The target was a DM2 domain-containing protein from Mesangiospermae, possibly a single domain of it.

Target sequence: MLPQRVKRAITENPKKLANLIDLANLPSTLREFVGQSQISRLGCFMRVWSYIKANNLQDPNNKNVVICDDKLRSILLGKPRVELAELPALIKLHFPKERK

Starting nanobody, numbered sequentially rather than by an antibody scheme: QVQLQESGGGLVQAGGSLRLSCTTSGFDINDYAMSWFRQAPGEEREFVGAIIWVVGFADYADSVKGRFTISRDNAKNTFYLQMNSLKTEDTAVYYCAARTRDDGVSVGDYDYWGQGTQVTVSS

Predicted complex (target, then binder):
């Protein structure tokens, strides 16, 4: 059964649903990181990228590598370091369409 | 000074293709989320697609998935919207946009916009 907010969005403007995700159906770690009940897919990735920049988490000697703090580890499989190119795949693991 | 300029709009037959360009100056597109929006007469501005080059993330509105592709030419500070299998409902003014803020807000919070280019799809 769909959450009430998602049902309203479907009936009011189906075009706007194309980029929404409902965090209530995702693991609590991503929900805690984002701090909202719903966000667009782009917004989710922007939030992660903005967090990395704001906290200076890129390796100063290799801008393609992120040194994960505890908060990022909670949404990136506990990895202490990830490459920027890995982020789309790691974040997408939270989305229901790619899991059972 | 940050500037974005769209080009490549025009009249095209349904089923046809068109490539829009967004030429940027005053910033490096690798550092930002770069996006396309469109606005049909009497409608609100609608998200078409976006890409975050640094992390390799791209997403598109469901109405254009499989038909539209965003790409870039870093040597020219230009990014593109390739539009294939065009439909009359794709008729709109198309805008490129860049998000420069790091506050983690939604996709609708863009700081810089181009002036728009008209795309008209005839049946």

Every structure and binding outcome here was predicted by computation, and none was measured in an assay.

The first variant put Ile52→Tyr, Gly56→Ala and Phe57→Ile into the nanobody's CDR2 loop. Predicted binding was weaker than for the parent, meaning the best design so far, here the starting sequence. Neither molecule could be placed on the target with confidence, so there were no reliable contacts to explain the difference.

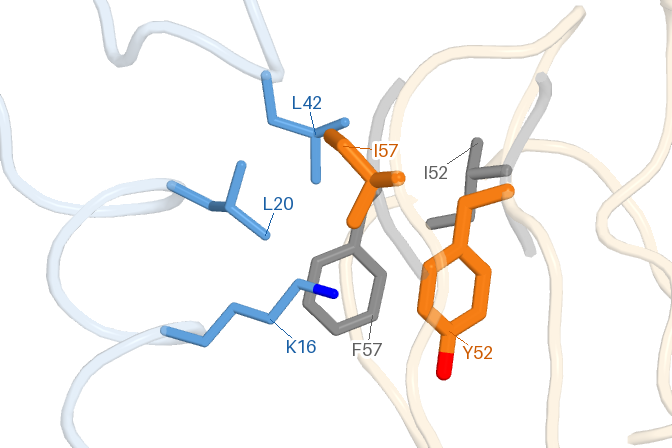
Phe57→Ile and Ile52→Tyr are shown with target Lys16, Leu20 and Leu42, with old side chains in gray, new ones in orange and target residues in blue. Each close-up shows one of several predicted models, with close polar atoms joined by dashes; the discussion ignores those that don't recur across predictions.

Next, Phe57→Ile was paired with Val107→Met in CDR3, and the modelled interaction got weaker. An aromatic ring had given way to a branched side chain, and a short hydrophobic residue to a long one. The binding position remained uncertain, and neither mutation could be singled out.

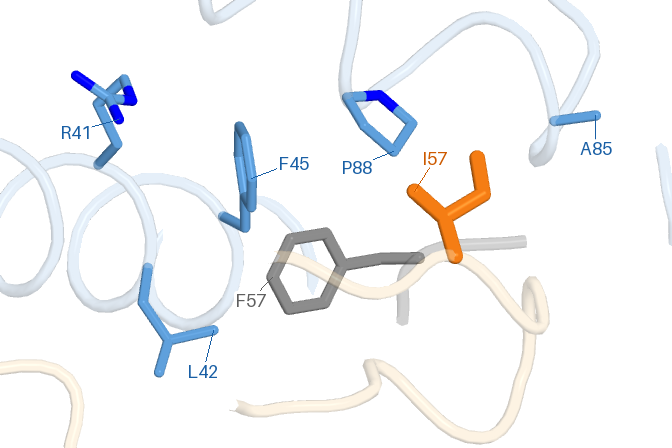
Phe57→Ile is shown with target Arg41, Leu42, Phe45, Ala85 and Pro88.

Asp31→Gly in CDR1, together with Phe57→Lys, was expected to hurt. Removing an acid and adding a base made the binder more positive, but it found no dependable place on the target.

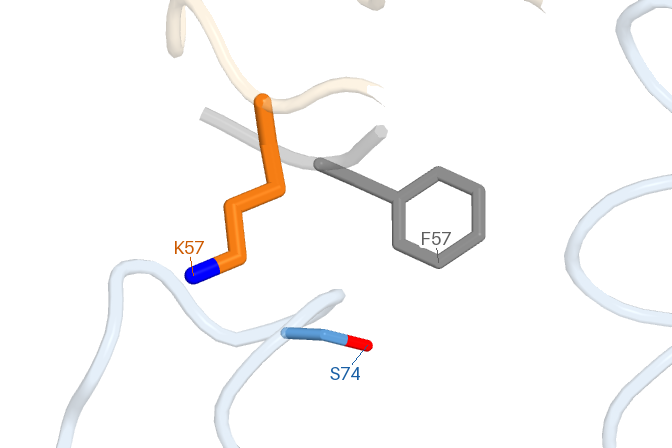
Phe57→Lys is drawn with target Ser74.

With Gly56→Ile and Phe57→Glu, predicted binding stayed about the same. CDR2 gained bulk at one position and a negative charge at the next, yet the complex was still poorly defined, and the parent was kept.

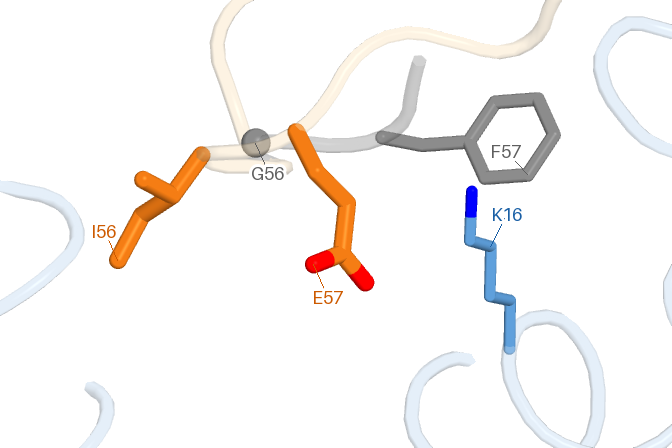
Gly56→Ile and Phe57→Glu appear with target Lys16.

Asp31→Ile, made alone, weakened the modelled interaction. The comparison favored aspartate over a hydrophobic residue of similar size at this CDR1 position, although there was no trustworthy structure to say why.

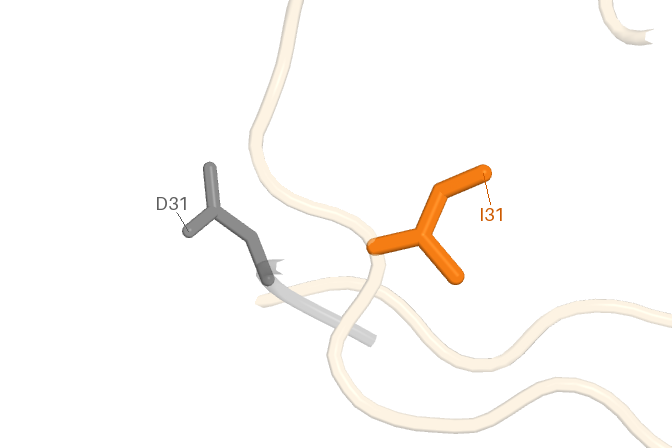
Asp31→Ile is shown with no target residue near enough to draw.

A variant combining Asp59→Asn in CDR2 with Asp102→Thr and Val107→Thr in CDR3 had weaker predicted binding. Two negative charges had become neutral polar groups. That may have mattered, but the placement was too uncertain to tie either acid to a partner.

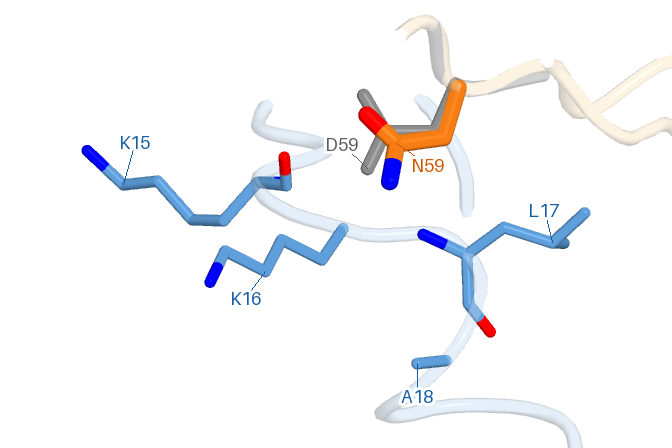
Asp59→Asn is shown with target Lys15, Lys16, Leu17 and Ala18.

Then came Ala33→Ile in CDR1 with Val107→Thr and Tyr110→Arg in CDR3, a set expected to hurt. It added branched bulk to one loop and made the other more polar and more positive. The model gave no firm arrangement from which to read a cause.

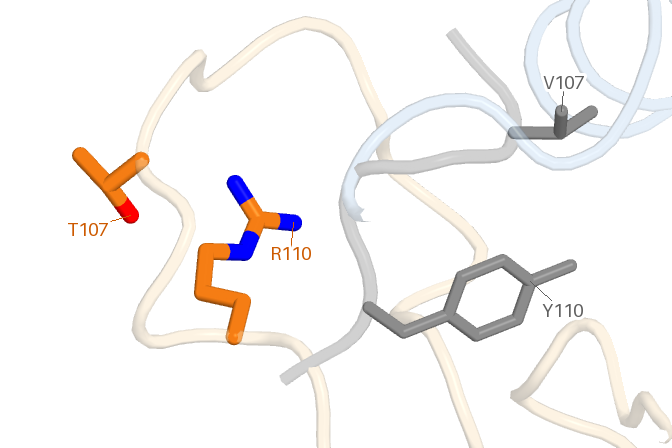
Val107→Thr and Tyr110→Arg are shown with no target residue within drawing distance.

Asp31→Ser, Arg99→Thr and Val107→Thr left predicted binding essentially unchanged. This time there were contacts to read, though faint ones. Binder Ser31 grazed target Trp49 and Lys53, binder Thr99 in CDR3 just reached target Met46, and binder Thr107 had no consistent partner. The starting sequence remained the parent.

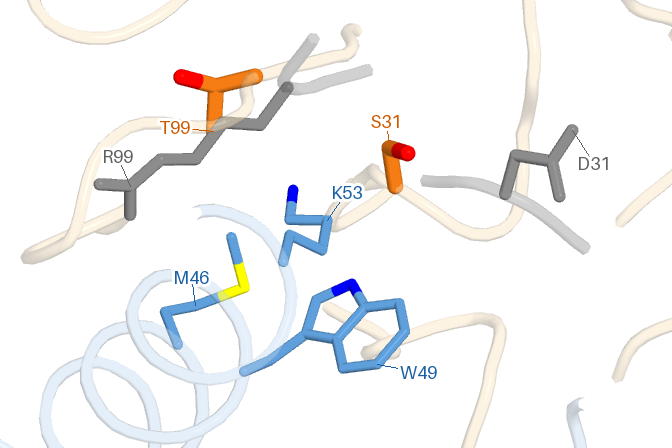
Asp31→Ser and Arg99→Thr appear with target Met46, Trp49 and Lys53.

The modelled interaction got weaker when Val54→Lys was combined with Phe57→Leu. CDR2 had acquired a positive charge and lost its ring at position 57, but without a settled orientation the result had no structural explanation.

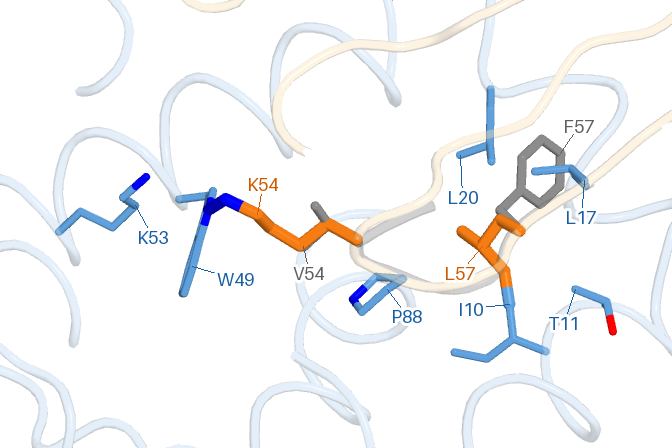
Val54→Lys and Phe57→Leu are shown with target residues including Leu17, Leu20, Trp49 and Lys53.

Phe57→Arg on its own gave weaker predicted binding. Contacts again could not be assigned, but the comparison was clean: a long, positively charged side chain served less well here than an aromatic ring.

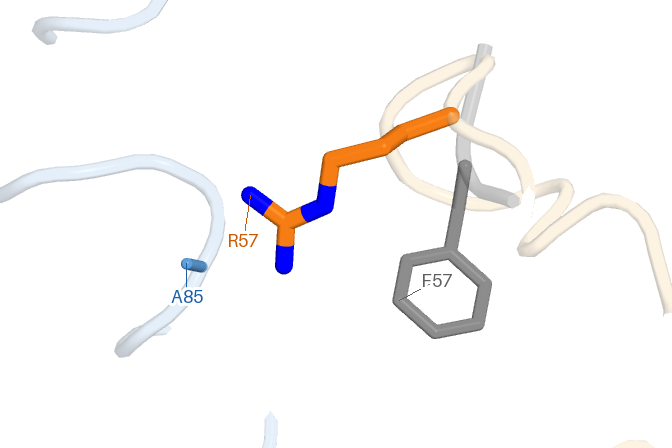
Phe57→Arg is drawn with target Ala85.

The next variant combined Phe57→Tyr, Arg99→Met and Gly104→Val, and predicted binding was far stronger. Where the parent had no defined position, this binder sat against the target's helices. Its Tyr57 lay against target Arg41, Leu42, Phe45 and Lys92, and its Met99 against target Leu42 and Met46. Its Val104 only brushed target Ile39, Ser40 and Gly43.

Tyrosine plausibly suited a hydrophobic patch with a charged rim, offering a ring for the middle and a hydroxyl for the edge. Removing binder Arg99 may also have spared a charge from burial beside target Met46, although the earlier variant with threonine there had brought no net gain. The credit could not be divided, and all three mutations went into the new parent.

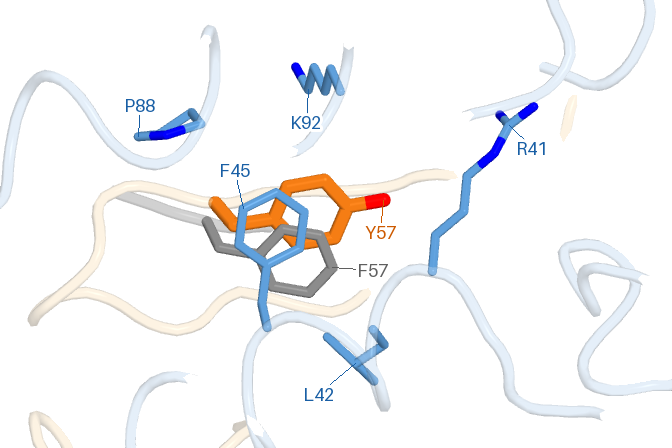
Phe57→Tyr is shown with target Arg41, Leu42, Phe45, Pro88 and Lys92.

On that parent, Ala33→Met with Met99→Thr was expected to help. Both binder positions had rested against target Leu42 and Met46. Afterwards Met33 kept those partners with a much longer side chain, while Thr99 only skimmed Met46. In effect the methionine had moved from CDR3 to CDR1, perhaps reaching the same patch from a better angle.

The binder also shifted. A backbone hydrogen bond to target Trp49 passed from binder Asp31 to Asn30, and Asp31 gained packing and a salt bridge with target Lys53. Binder Val55 lost touch with target Phe45 and Trp49. Both mutations were carried forward, their separate shares unknown.

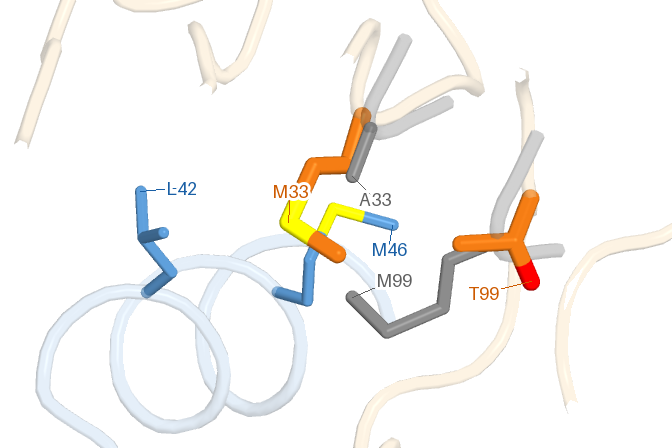
Ala33→Met and Met99→Thr appear with target Leu42 and Met46.

Tyr57→Gln made the modelled interaction far weaker. The tyrosine had been nestled against target Leu42, Phe45, Pro88 and Lys92, and with glutamine the binder could no longer be placed reliably. Glutamine can form hydrogen bonds but has no broad, flat face, which suggested that the ring's packing helped anchor the complex. Tyrosine stayed.

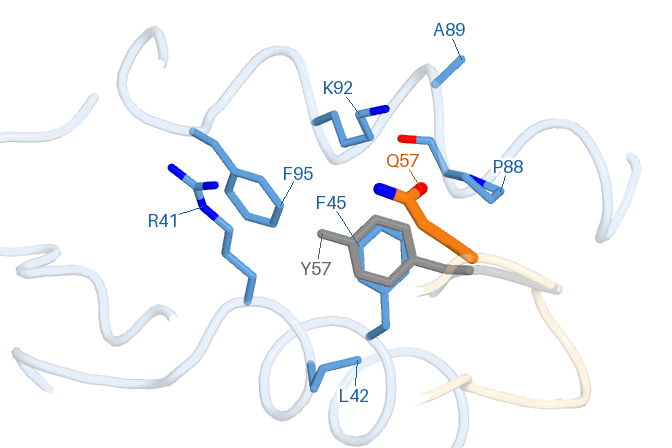
Tyr57→Gln is shown with target residues including Arg41, Leu42, Phe45, Pro88 and Lys92.

With Ile52→Val, predicted binding became stronger. Isoleucine had contacted target Leu42, Phe45 and Met46, and valine, one carbon smaller, kept only the latter two. Nearby, however, binder Val55 regained target Phe45, and binder Tyr57 regained target Arg41. The smaller residue probably let CDR2 settle more snugly against the helix, and this variant became the parent.

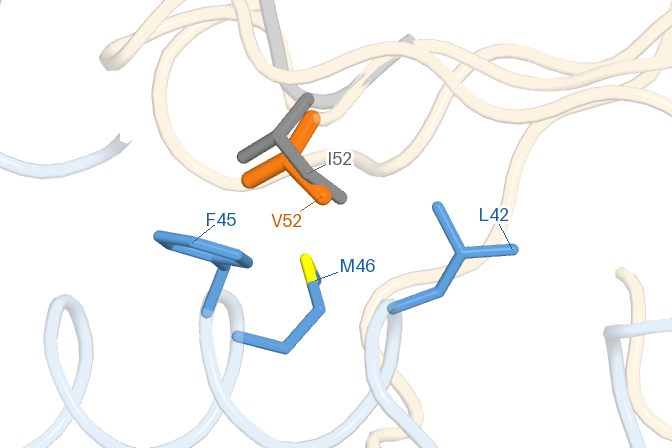
Ile52→Val is drawn with target Leu42, Phe45 and Met46.

Met33→Ile, Val55→Phe and Val104→Pro together were expected to hurt a great deal. Binder Met33 had spanned target Leu20, Leu42 and Met46, whereas the shorter, branched isoleucine reached only Met46. Binder Val104 had also leaned on Leu20, and proline found no lasting contact. Phenylalanine at binder position 55 kept target Phe45, Leu87 and Pro88 and added Trp49.

Elsewhere, binder Val52 picked up target Leu42, and binder Asp103 picked up target Ile39 and Ser40. But in the framework, Phe37 lost target Leu20, and Glu43 and Glu46 lost target Lys16. Letting go of that side of the site seemed to outweigh the gains, though no one mutation could be blamed. The parent was kept.

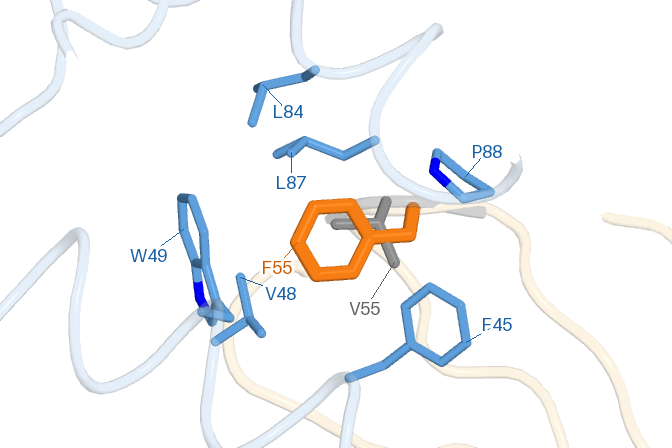
Val55→Phe appears with target residues including Phe45, Trp49, Leu87 and Pro88.

Asp109→Gly in CDR3 left predicted binding far weaker. The aspartate had formed a salt bridge with Arg8 in a target loop, and glycine held on to nothing. The binder shifted, its Met33 and Phe37 losing target Leu20 and its Asp31 losing a hydrogen bond to target Trp49. New contacts formed with target Asn19 and Leu42, but binder Asp59 also came near the like charge of target Asp22. The salt bridge may have held the whole orientation, and glycine's flexibility may have loosened the loop. Aspartate was retained.

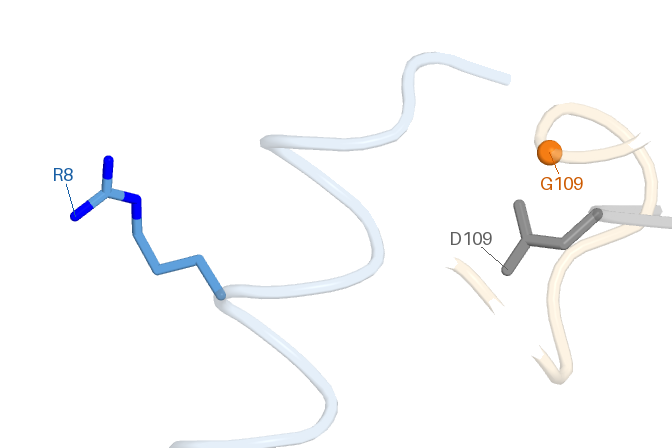
Asp109→Gly is shown with target Arg8.

For Asn30→Val, Val52→Met and Asp102→Trp, the modelled interaction got much weaker. Binder position 30 went from a backbone hydrogen bond with target Trp49 to a glancing touch, while position 52 kept target Phe45 and Met46 and added Trp49. Binder Asp102 had formed salt bridges with target Arg5 and Arg47; tryptophan lay against target Ile39, Met46 and Arg47 but had no charge to offer. The binder moved, its Met33 leaving target Leu20 and its Glu43 and Glu46 leaving target Lys16. Lost charge pairing and extra bulk were both plausible causes, and none of these mutations was kept.

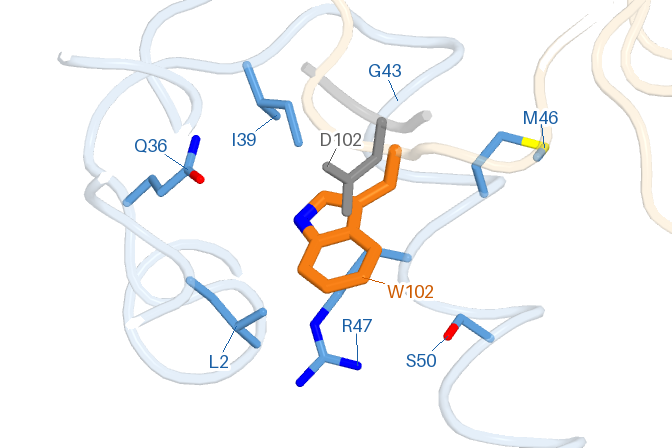
Asp102→Trp is drawn with target residues including Ile39, Gly43, Met46 and Arg47.

The best design overall was therefore the parent established by Ile52→Val. It carried Ala33→Met, Ile52→Val, Phe57→Tyr, Arg99→Thr and Gly104→Val, with a confidently modelled interface and far stronger predicted binding than the start.

Final sequence: QVQLQESGGGLVQAGGSLRLSCTTSGFDINDYMMSWFRQAPGEEREFVGAIVWVVGYADYADSVKGRFTISRDNAKNTFYLQMNSLKTEDTAVYYCAATTRDDVVSVGDYDYWGQGTQVTVSS

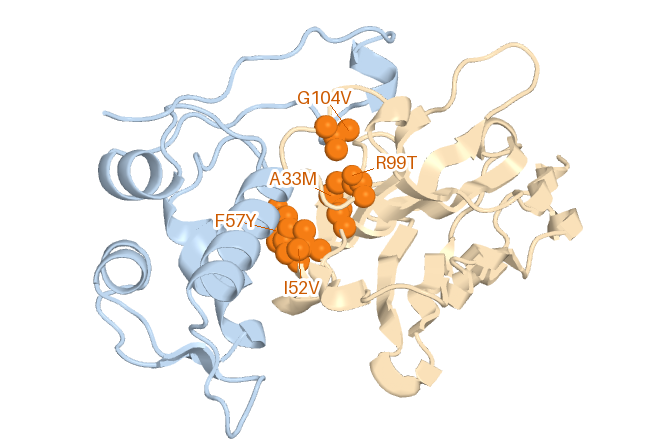
The whole final complex is shown with the target in pale blue, the binder in pale orange and the side chains that differ from the start as orange spheres.

So what did this target want from a binder? At the center, the predictions favored well-fitted hydrophobic side chains over the helical patch of target Leu42, Phe45 and Met46. That meant an aromatic tyrosine at binder position 57, a compact valine at 52, and a long methionine at 33 in company with a small threonine at 99. Binder Val55 extended the cover to target Leu87 and Pro88, while binder Met33, Phe37, Phe47, Val104 and Tyr110 gathered around target Leu20.

Around that center, the predictions favored acids facing the target's basic residues. Binder Asp102, Asp103 and Asp109 between them engaged target Arg5, Arg8 and Arg47, binder Asp31 met target Lys53, and framework Glu43 met target Lys16. Of these salt bridges, the one from Asp109 had the most direct support.

The predictions argued against giving up the ring at binder position 57 or the acid at 109 and, less directly, against enlarging 52, branching 33 or removing the charge at 102. Extra local packing was not expected to help when it came with the loss of target Lys16 and Leu20 on the other side of the site.